A binder to this YgiT-type zinc finger protein from Chloroflexota faced a mixed surface: hydrophobic side chains on strands, loops and a helical stretch, with acidic and basic residues beside them. The problem was to cover the greasy parts without leaving those charges buried and unpaired.

Target sequence: MSMCEYCDTNESQVLKRVTVTRQRHGQWYIFEDVPALVCPHCGHRYFDAEVLEAMESRMRDMPADARAVTAYAISLSEKTA

Starting nanobody: QVQLAESGGGLVQPGGSLRLSCSASGGFSFVLEVGWYRQAPGKQRELVASIEMDDSGTTNYADSVKGRFTISRDNVEKRVYLEMNNLKPEDTAVYYCNARALFKRYWGQGTQVTVSS

In silico complex, binder last:
């Protein structure tokens, strides 16, 4: 039975803490230390439904302990003449 | 929802050995830590041993069981074991498996271990 729906490997997924970036309504959010099952063959990340809902909830109602960060939007587009 | 099942308890003579087994619906997917706890009659439930379910596999033991008990996991059989050696009458208790996810803890029904001459 395959553990990975993406690459059909039967290797066991590995529990890791990962950083997840989400964008909602023009705002970027960084979630740190998110538990995920990671396929060791292809790297696909699987998240528990309650974890996904917790991330959505915290984007809707940001916790008081959230830390603001600075990011740069850097274009790689080519200008046309 | 995680449901836990313990097995392997029983009656054993002092100095004997038992191996407890814990399985979970879903095979401990998204479980961060599994622990074995025990509760003797009239006593509070106490941690016996725990194992982190990530790559580190870090284990922790109560002082009273160090060197006699070993916690381990089997990713193929999807079980967590407590190997109990050199059992003593004071190890007599109901042993519970506990699984800790990010927002929830789950408990098994418990398995009785009785150490009696």
């Amino acid at each position: 039975m395959s553990m990975c729906e993406y690459c059909d490997t039967n290797e066991s997924q590995v529990l890791k803490r990962v950083t997840v970036t989400r964008q909602r309504h023009g705002q970027w959010y960084i979630f740190e230390d998110v538990p995920a099952l990671v396929c060791p063959h292809c790297g696909h990340r699987y998240f528990d439904a309650e974890v996904l809902e917790a991330m959505e909830s915290r984007m809707r109602d940001m916790p008081a302990d959230a830390r603001a960060v600075t990011a740069y939007a850097i274009s790689l587009s080519e200008k046309t003449a | 929802q995680v449901q836990l099942a313990e097995s392997g308890g029983g009656l054993v003579q002092p100095g004997g050995s038992l191996r407890l087994s814990c399985s979970a619906s879903g095979g401990f997917s998204f479980v961060l830590e599994v622990g074995w706890y025990r509760q003797a009659p009239g006593k509070q439930r106490e941690l016996v041993a725990s194992i982190e379910m990530d790559d580190s596999g870090t284990t922790n033991y109560a002082d009273s069981v160090k060197g006699r008990f070993t916690i381990s996991r089997d990713n193929v059989e999807k079980r967590v074991y407590l190997e109990m050696n050199n059992l003593k009458p004071e190890d007599t208790a109901v042993y519970y498996c506990n699984a800790r996810a990010l927002f929830k803890r789950y408990w098994g029904q418990g398995t009785q271990v009785t150490v009696s001459s």

Numbering runs sequentially along each chain, without an antibody scheme. All structures and outcomes here were computed, with each verdict coming from a predicted interface rather than an experiment.

## Candidate 1

The first candidate changed S to G at position 29 in CDR1 and, in CDR3, A to K at 101 and L to F at 102. S29 had grazed target L37, A101 had no steady partner, and L102 rested on target P35. The set was predicted to improve binding greatly and became the current lead.

K101 paired with target D48, while F102 packed against target V51 and A54. The backbones of F102 and F103 hydrogen-bonded to target E50, which lost its salt bridge to binder K104, and binder D54 paired with target R17. Charge pairing and aromatic packing probably both helped, though their shares could not be separated.

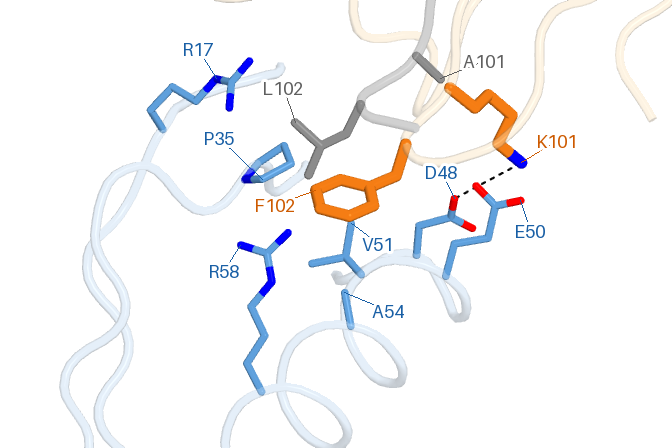
L to F at 102 and A to K at 101 near target D48, E50, V51 and A54, with old side chains gray, new ones orange and target residues blue. Only one of the repeated predictions is pictured each time, with dashes for its possible hydrogen bonds; the text follows the consensus of the predictions, so the two can differ.

## Candidate 2

Next came G to W at position 29, F to Y at 30 and D to L at 54. G29 had brushed target L15 and L37, F30 lay against target L37, Y46, F47 and D48, and D54 held target R17. The predicted effect was negative. Both new rings reached target M1, and L54 packed on target L15, K16 and R17, but the lost salt bridge may have outweighed these gains.

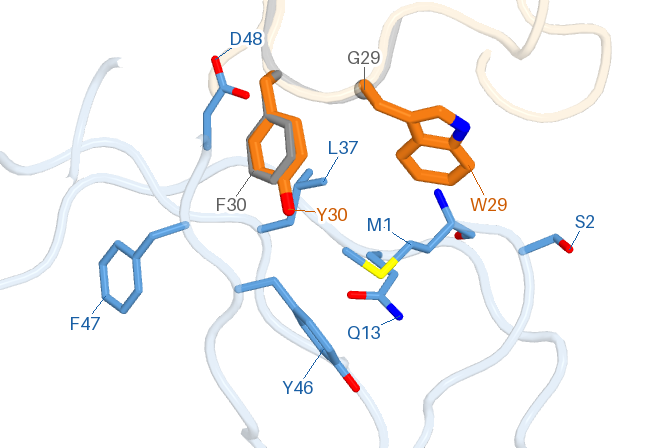
F to Y at 30 and G to W at 29 beside target M1, L37 and Y46.

## Candidate 3

This candidate changed F to R at position 30, F to S at 103 and K to D at 104. F30 had covered the patch around target Y46, F103 touched target E50 and A54, and K104 grazed E50. Binding was predicted to diminish sharply, and no reliable pose emerged. Removing two rings and placing an acid near E50 were both plausible causes.

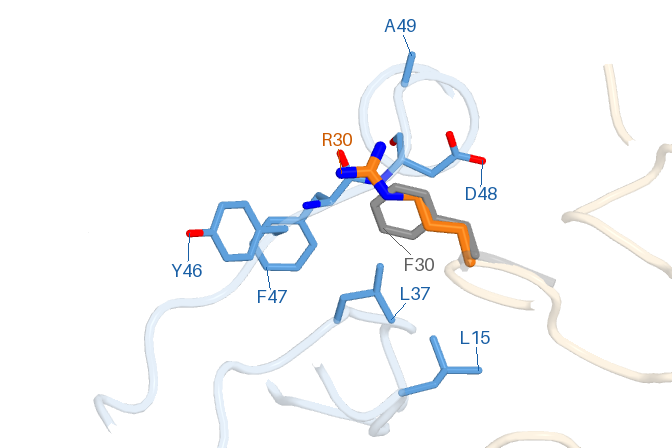
F to R at 30, overlaid on the earlier pose, with target L37, Y46 and F47.

## Candidate 4

F to A at position 30 and F to I at 102 replaced the rings on target L37 and Y46 and on target V51 and A54, respectively. The pair was computed to be highly unfavorable. The binder could not be placed confidently, suggesting that these smaller hydrophobes covered too little.

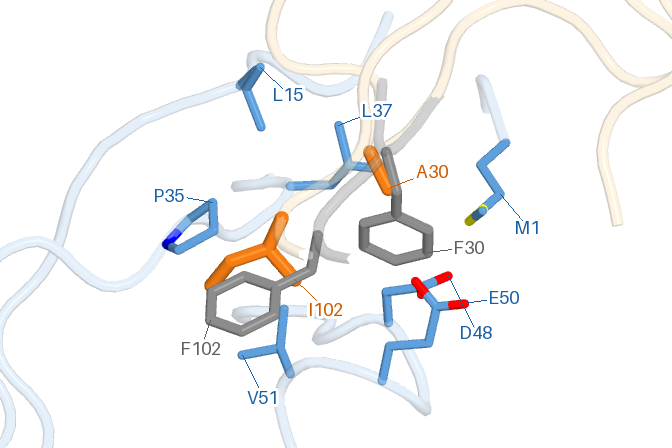
F to A at 30 and F to I at 102 with target L37, E50 and V51.

## Candidate 5

Here CDR3 took K to R at position 101 and F to L at both 102 and 103. K101 had paired with target D48, and both rings touched target A54. The changes were predicted to impair binding severely. R101 bridged target D48 and E50, but neither leucine reached A54, and position 102 lost its backbone hydrogen bond. The extra salt bridge apparently could not compensate.

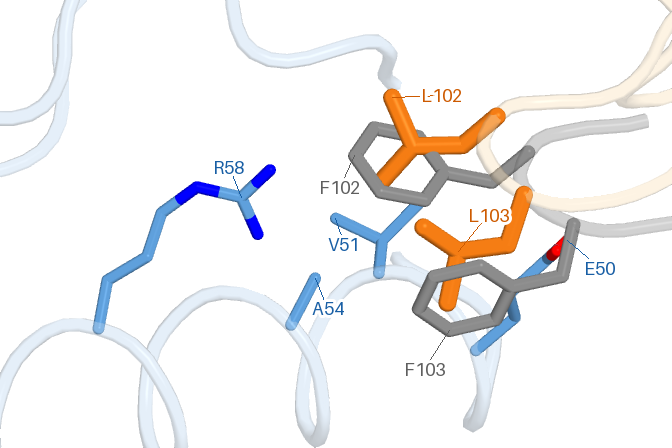
F to L at 102 and 103 facing target E50, V51 and A54.

## Candidate 6

F to N at position 30 came with F to H at 102, where the old rings had met the target's Y46 patch and V51, respectively. The predicted effect was strongly negative, with no dependable pose. Polar side chains probably suited these greasy surfaces poorly.

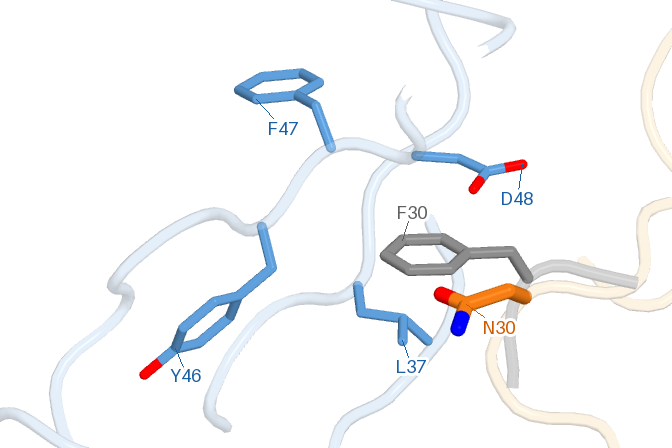
F to N at 30, superimposed on the earlier pose, near target L37, Y46 and F47.

## Candidate 7

In CDR2, D to Y at position 54 accompanied T to G at 58. D54 had touched target L15 and paired with target R17, while T58 had no steady contact. This was predicted to boost binding, and both changes entered the current lead.

Y54 spread across target L15, K16, R17 and P35, and binder D55 gained packing on target V14. A broad ring can lie along the aliphatic stems of basic residues, which may have more than repaid the lost salt bridge. G58 made no steady contact, though an indirect contribution remained possible.

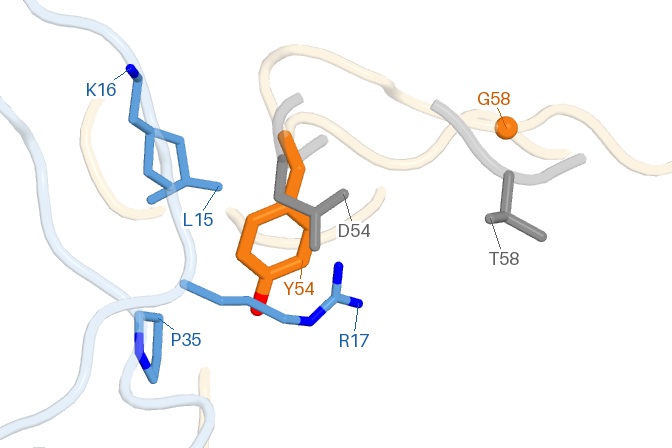
D to Y at 54 and T to G at 58 with target L15, K16, R17 and P35.

## Candidate 8

The changes were E to Y at position 52, Y to R at 54 and K to F at 104. E52 had skimmed target R17, Y54 covered that strand, and K104 leaned on target E50. They were computed to be very unfavorable, leaving the pose uncertain. R54 may have been repelled by target K16 and R17.

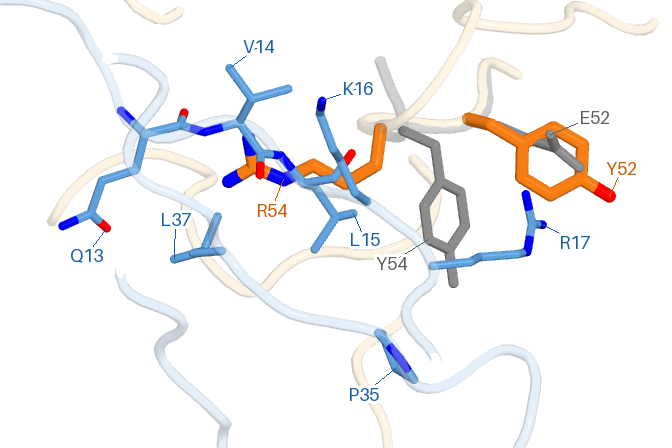
Y to R at 54 and E to Y at 52, laid over the earlier pose, near target K16 and R17.

## Candidate 9

This candidate combined F to D at position 30, E to D at 52 and K to L at 101. F30 and K101 had both contacted target D48, and E52 grazed target R17. Predicted binding diminished drastically, without a trustworthy pose. Putting an acid beside D48 while removing its lysine partner was a likely cause.

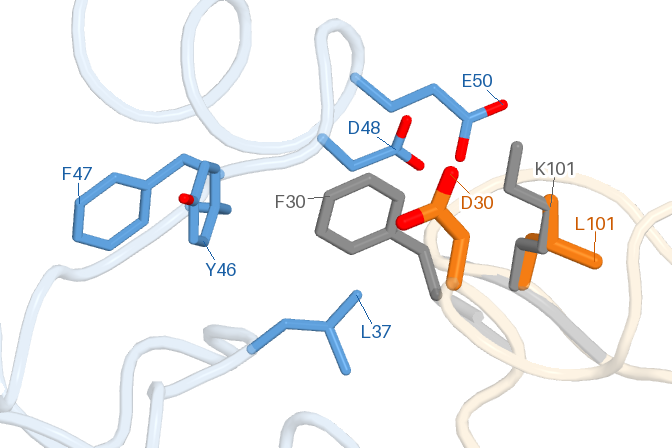
F to D at 30 and K to L at 101, on the earlier pose, around target Y46 and D48.

## Candidate 10

D to E at position 55 joined F to T at 102 and F to Y at 103. D55 had bonded backbone to backbone with target L15, F102 packed on target P35, V51 and A54, and F103 on target E50 and A54. The combination was predicted to impair binding. E55 added a salt bridge to target K16 and Y103 preserved its contacts, but T102 kept only the backbone hydrogen bond, pointing to lost packing as the cost.

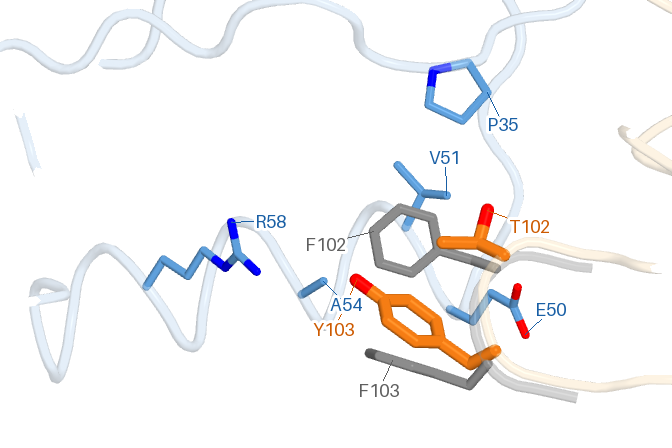
F to T at 102 and F to Y at 103 against target P35, E50, V51 and A54.

## Candidate 11

Next were G to R at position 29, F to Q at 30 and Y to S at 54. G29 and F30 had bordered target L37, and Y54 spanned target L15 to R17. The predicted effect was heavily negative. No convincing pose remained, perhaps because two separate patches lost their aromatic cover.

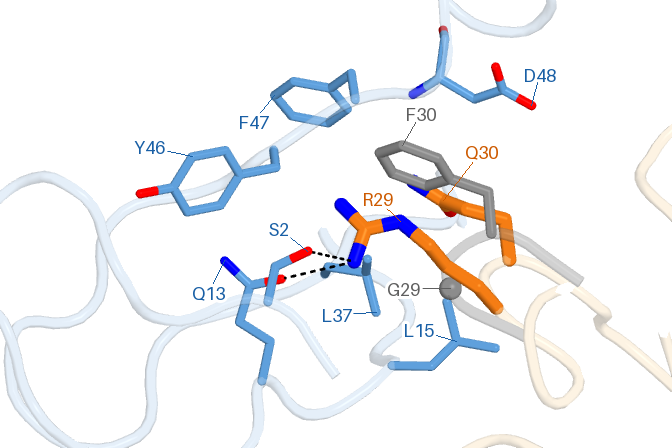
F to Q at 30 and G to R at 29 near target L15, L37 and Y46.

## Candidate 12

G to I at position 29, F to N at 30 and M to W at 53 were tried together. G29 and M53 had only brushed the target, both at L15, whereas F30 covered the Y46 patch. The result was computed to be markedly unfavorable, with no secure placement. Losing F30 was again the suspect, though added bulk could also have interfered.

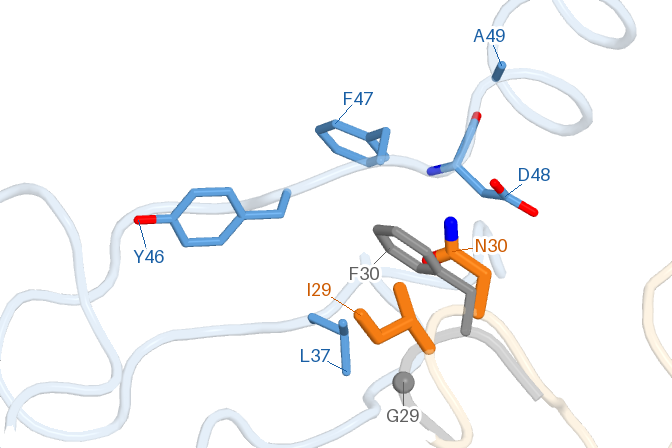
F to N at 30 and G to I at 29, overlaid on the earlier pose, beside target L37 and Y46.

## Candidate 13

Y to N at position 54 and F to H at 103 altered the rings on the target's L15 strand and on its E50 and A54, respectively. They were predicted to impair binding greatly. The pose became unreliable even with F30 intact, suggesting that one aromatic anchor was insufficient.

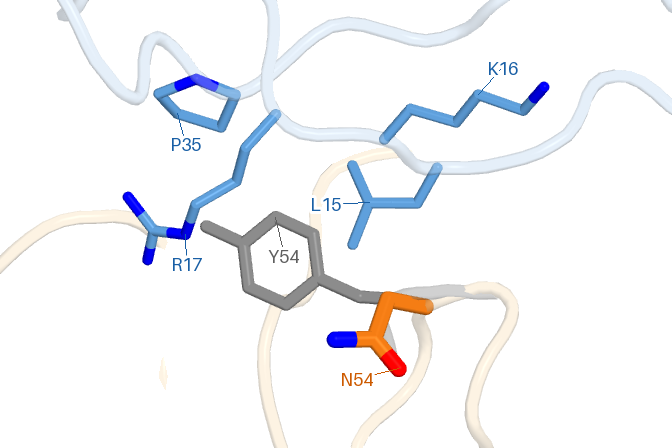
Y to N at 54 with target L15, K16, R17 and P35.

## Candidate 14

This candidate changed S to T at position 56, K to S at 104 and R to S at 105. Only K104 had a steady contact, packing on target E50. The predicted effect was positive, and all three changes passed into the current lead.

S104 hydrogen-bonded to target E50, binder K101 packed against that glutamate, and binder D55 formed a salt bridge with target K16. A short hydroxyl may have suited E50 better than a flexible lysine. T56 and S105 had no steady partners, so contacts did not reveal their roles.

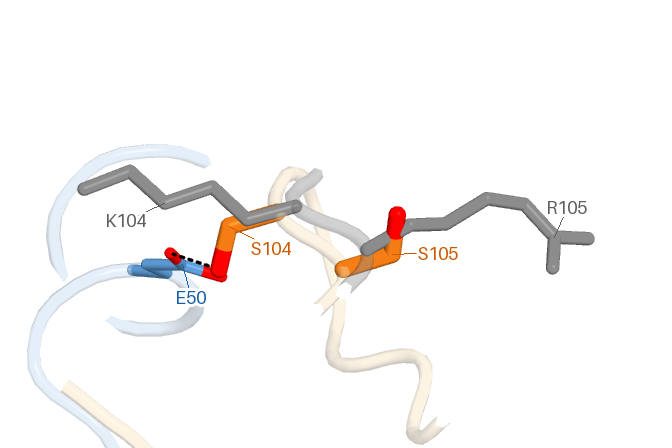
K to S at 104 and R to S at 105 near target E50.

## Candidate 15

Y to D at position 54 came with F to L at 103. Y54 had covered target L15, K16, R17 and P35, and F103 touched target E50 and A54. The pair was predicted to diminish binding. Binder D54 retained only L15, L103 lost A54, and binder D55 lost its salt bridge, consistent with looser packing in both loops.

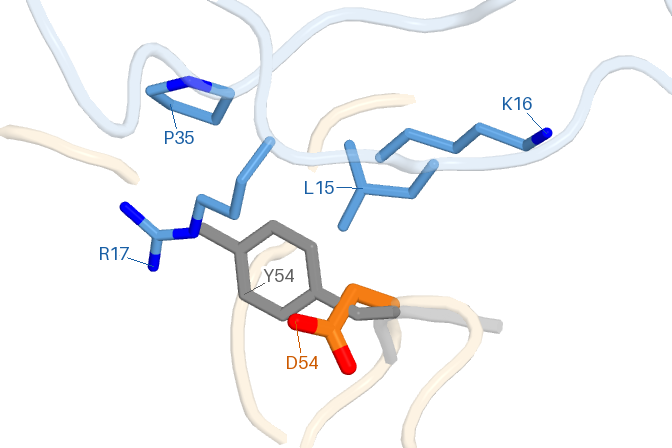
Y to D at 54 beside target L15, K16, R17 and P35.

## Candidate 16

Y to D at position 54, F to L at 102 and S to K at 104 restored starting residues. The outgoing ones had engaged the target's L15 strand, V51 and A54, and E50, respectively. This was computed to be strongly unfavorable. Binder D54 held only target L15, L102 shifted to target P35, K104 merely grazed E50, and binder D55 lost its backbone bond and salt bridge. The losses probably compounded.

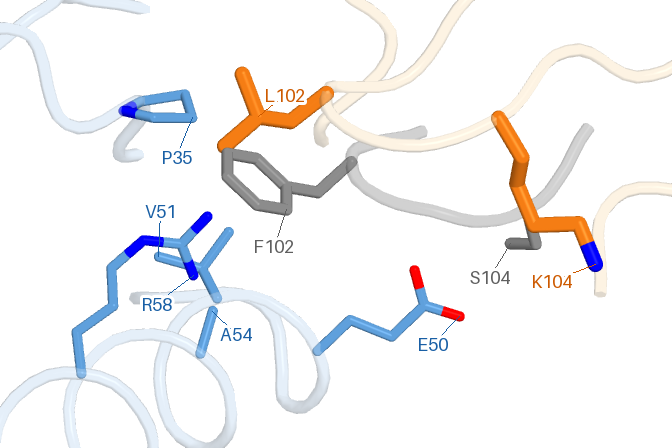
F to L at 102 and S to K at 104 with target P35, E50, V51 and A54.

## Candidate 17

G to K at position 29 accompanied F to Y at 30 and F to L at 102. G29 had skimmed target L37, F30 covered the Y46 patch, and F102 met target E50, V51 and A54. The predicted effect was negative. K29 packed on L37, Y30 kept its predecessor's contacts, and binder Y54 hydrogen-bonded to target R17. However, L102 left the helix for target P35 and binder D55 lost its backbone bond, which likely cost more.

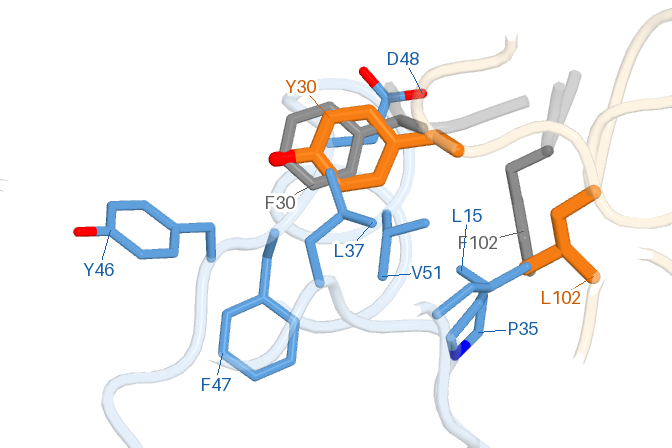
F to Y at 30 and F to L at 102 among target P35, L37, Y46 and V51.

## What the target wants

The best design was candidate 14, which carried the changes from candidates 1 and 7 and was predicted to bind far better than the start.

Final nanobody: QVQLAESGGGLVQPGGSLRLSCSASGGFGFVLEVGWYRQAPGKQRELVASIEMYDTGGTNYADSVKGRFTISRDNVEKRVYLEMNNLKPEDTAVYYCNARKFFSSYWGQGTQVTVSS

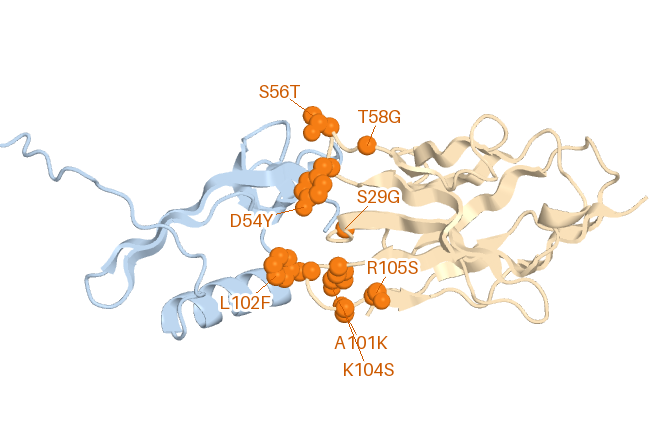
The final complex, target pale blue and binder pale orange, with side chains differing from the start as orange spheres.

The predictions favored aromatic cover from all three binder loops: F30 on target L37, Y46 and F47; Y54 across target L15, K16, R17 and P35; and F102 and F103 on the helix around target V51 and A54. Binder L32 added packing on target L15 and P35. Around these, they favored matched polar partners: binder K101 for target D48, binder D55 for target K16 and the L15 backbone, and the S104 hydroxyl and neighboring CDR3 backbone for target E50.

They disfavored smaller, polar or charged replacements for those rings, and like charges near the target's acids or bases. Tyrosine at binder position 30 or 103 preserved contacts but appeared only in unfavorable candidates, as did larger residues at 29. Because changes always came in groups, these preferences remained inferences, but no added salt bridge rescued a candidate that had given up aromatic packing.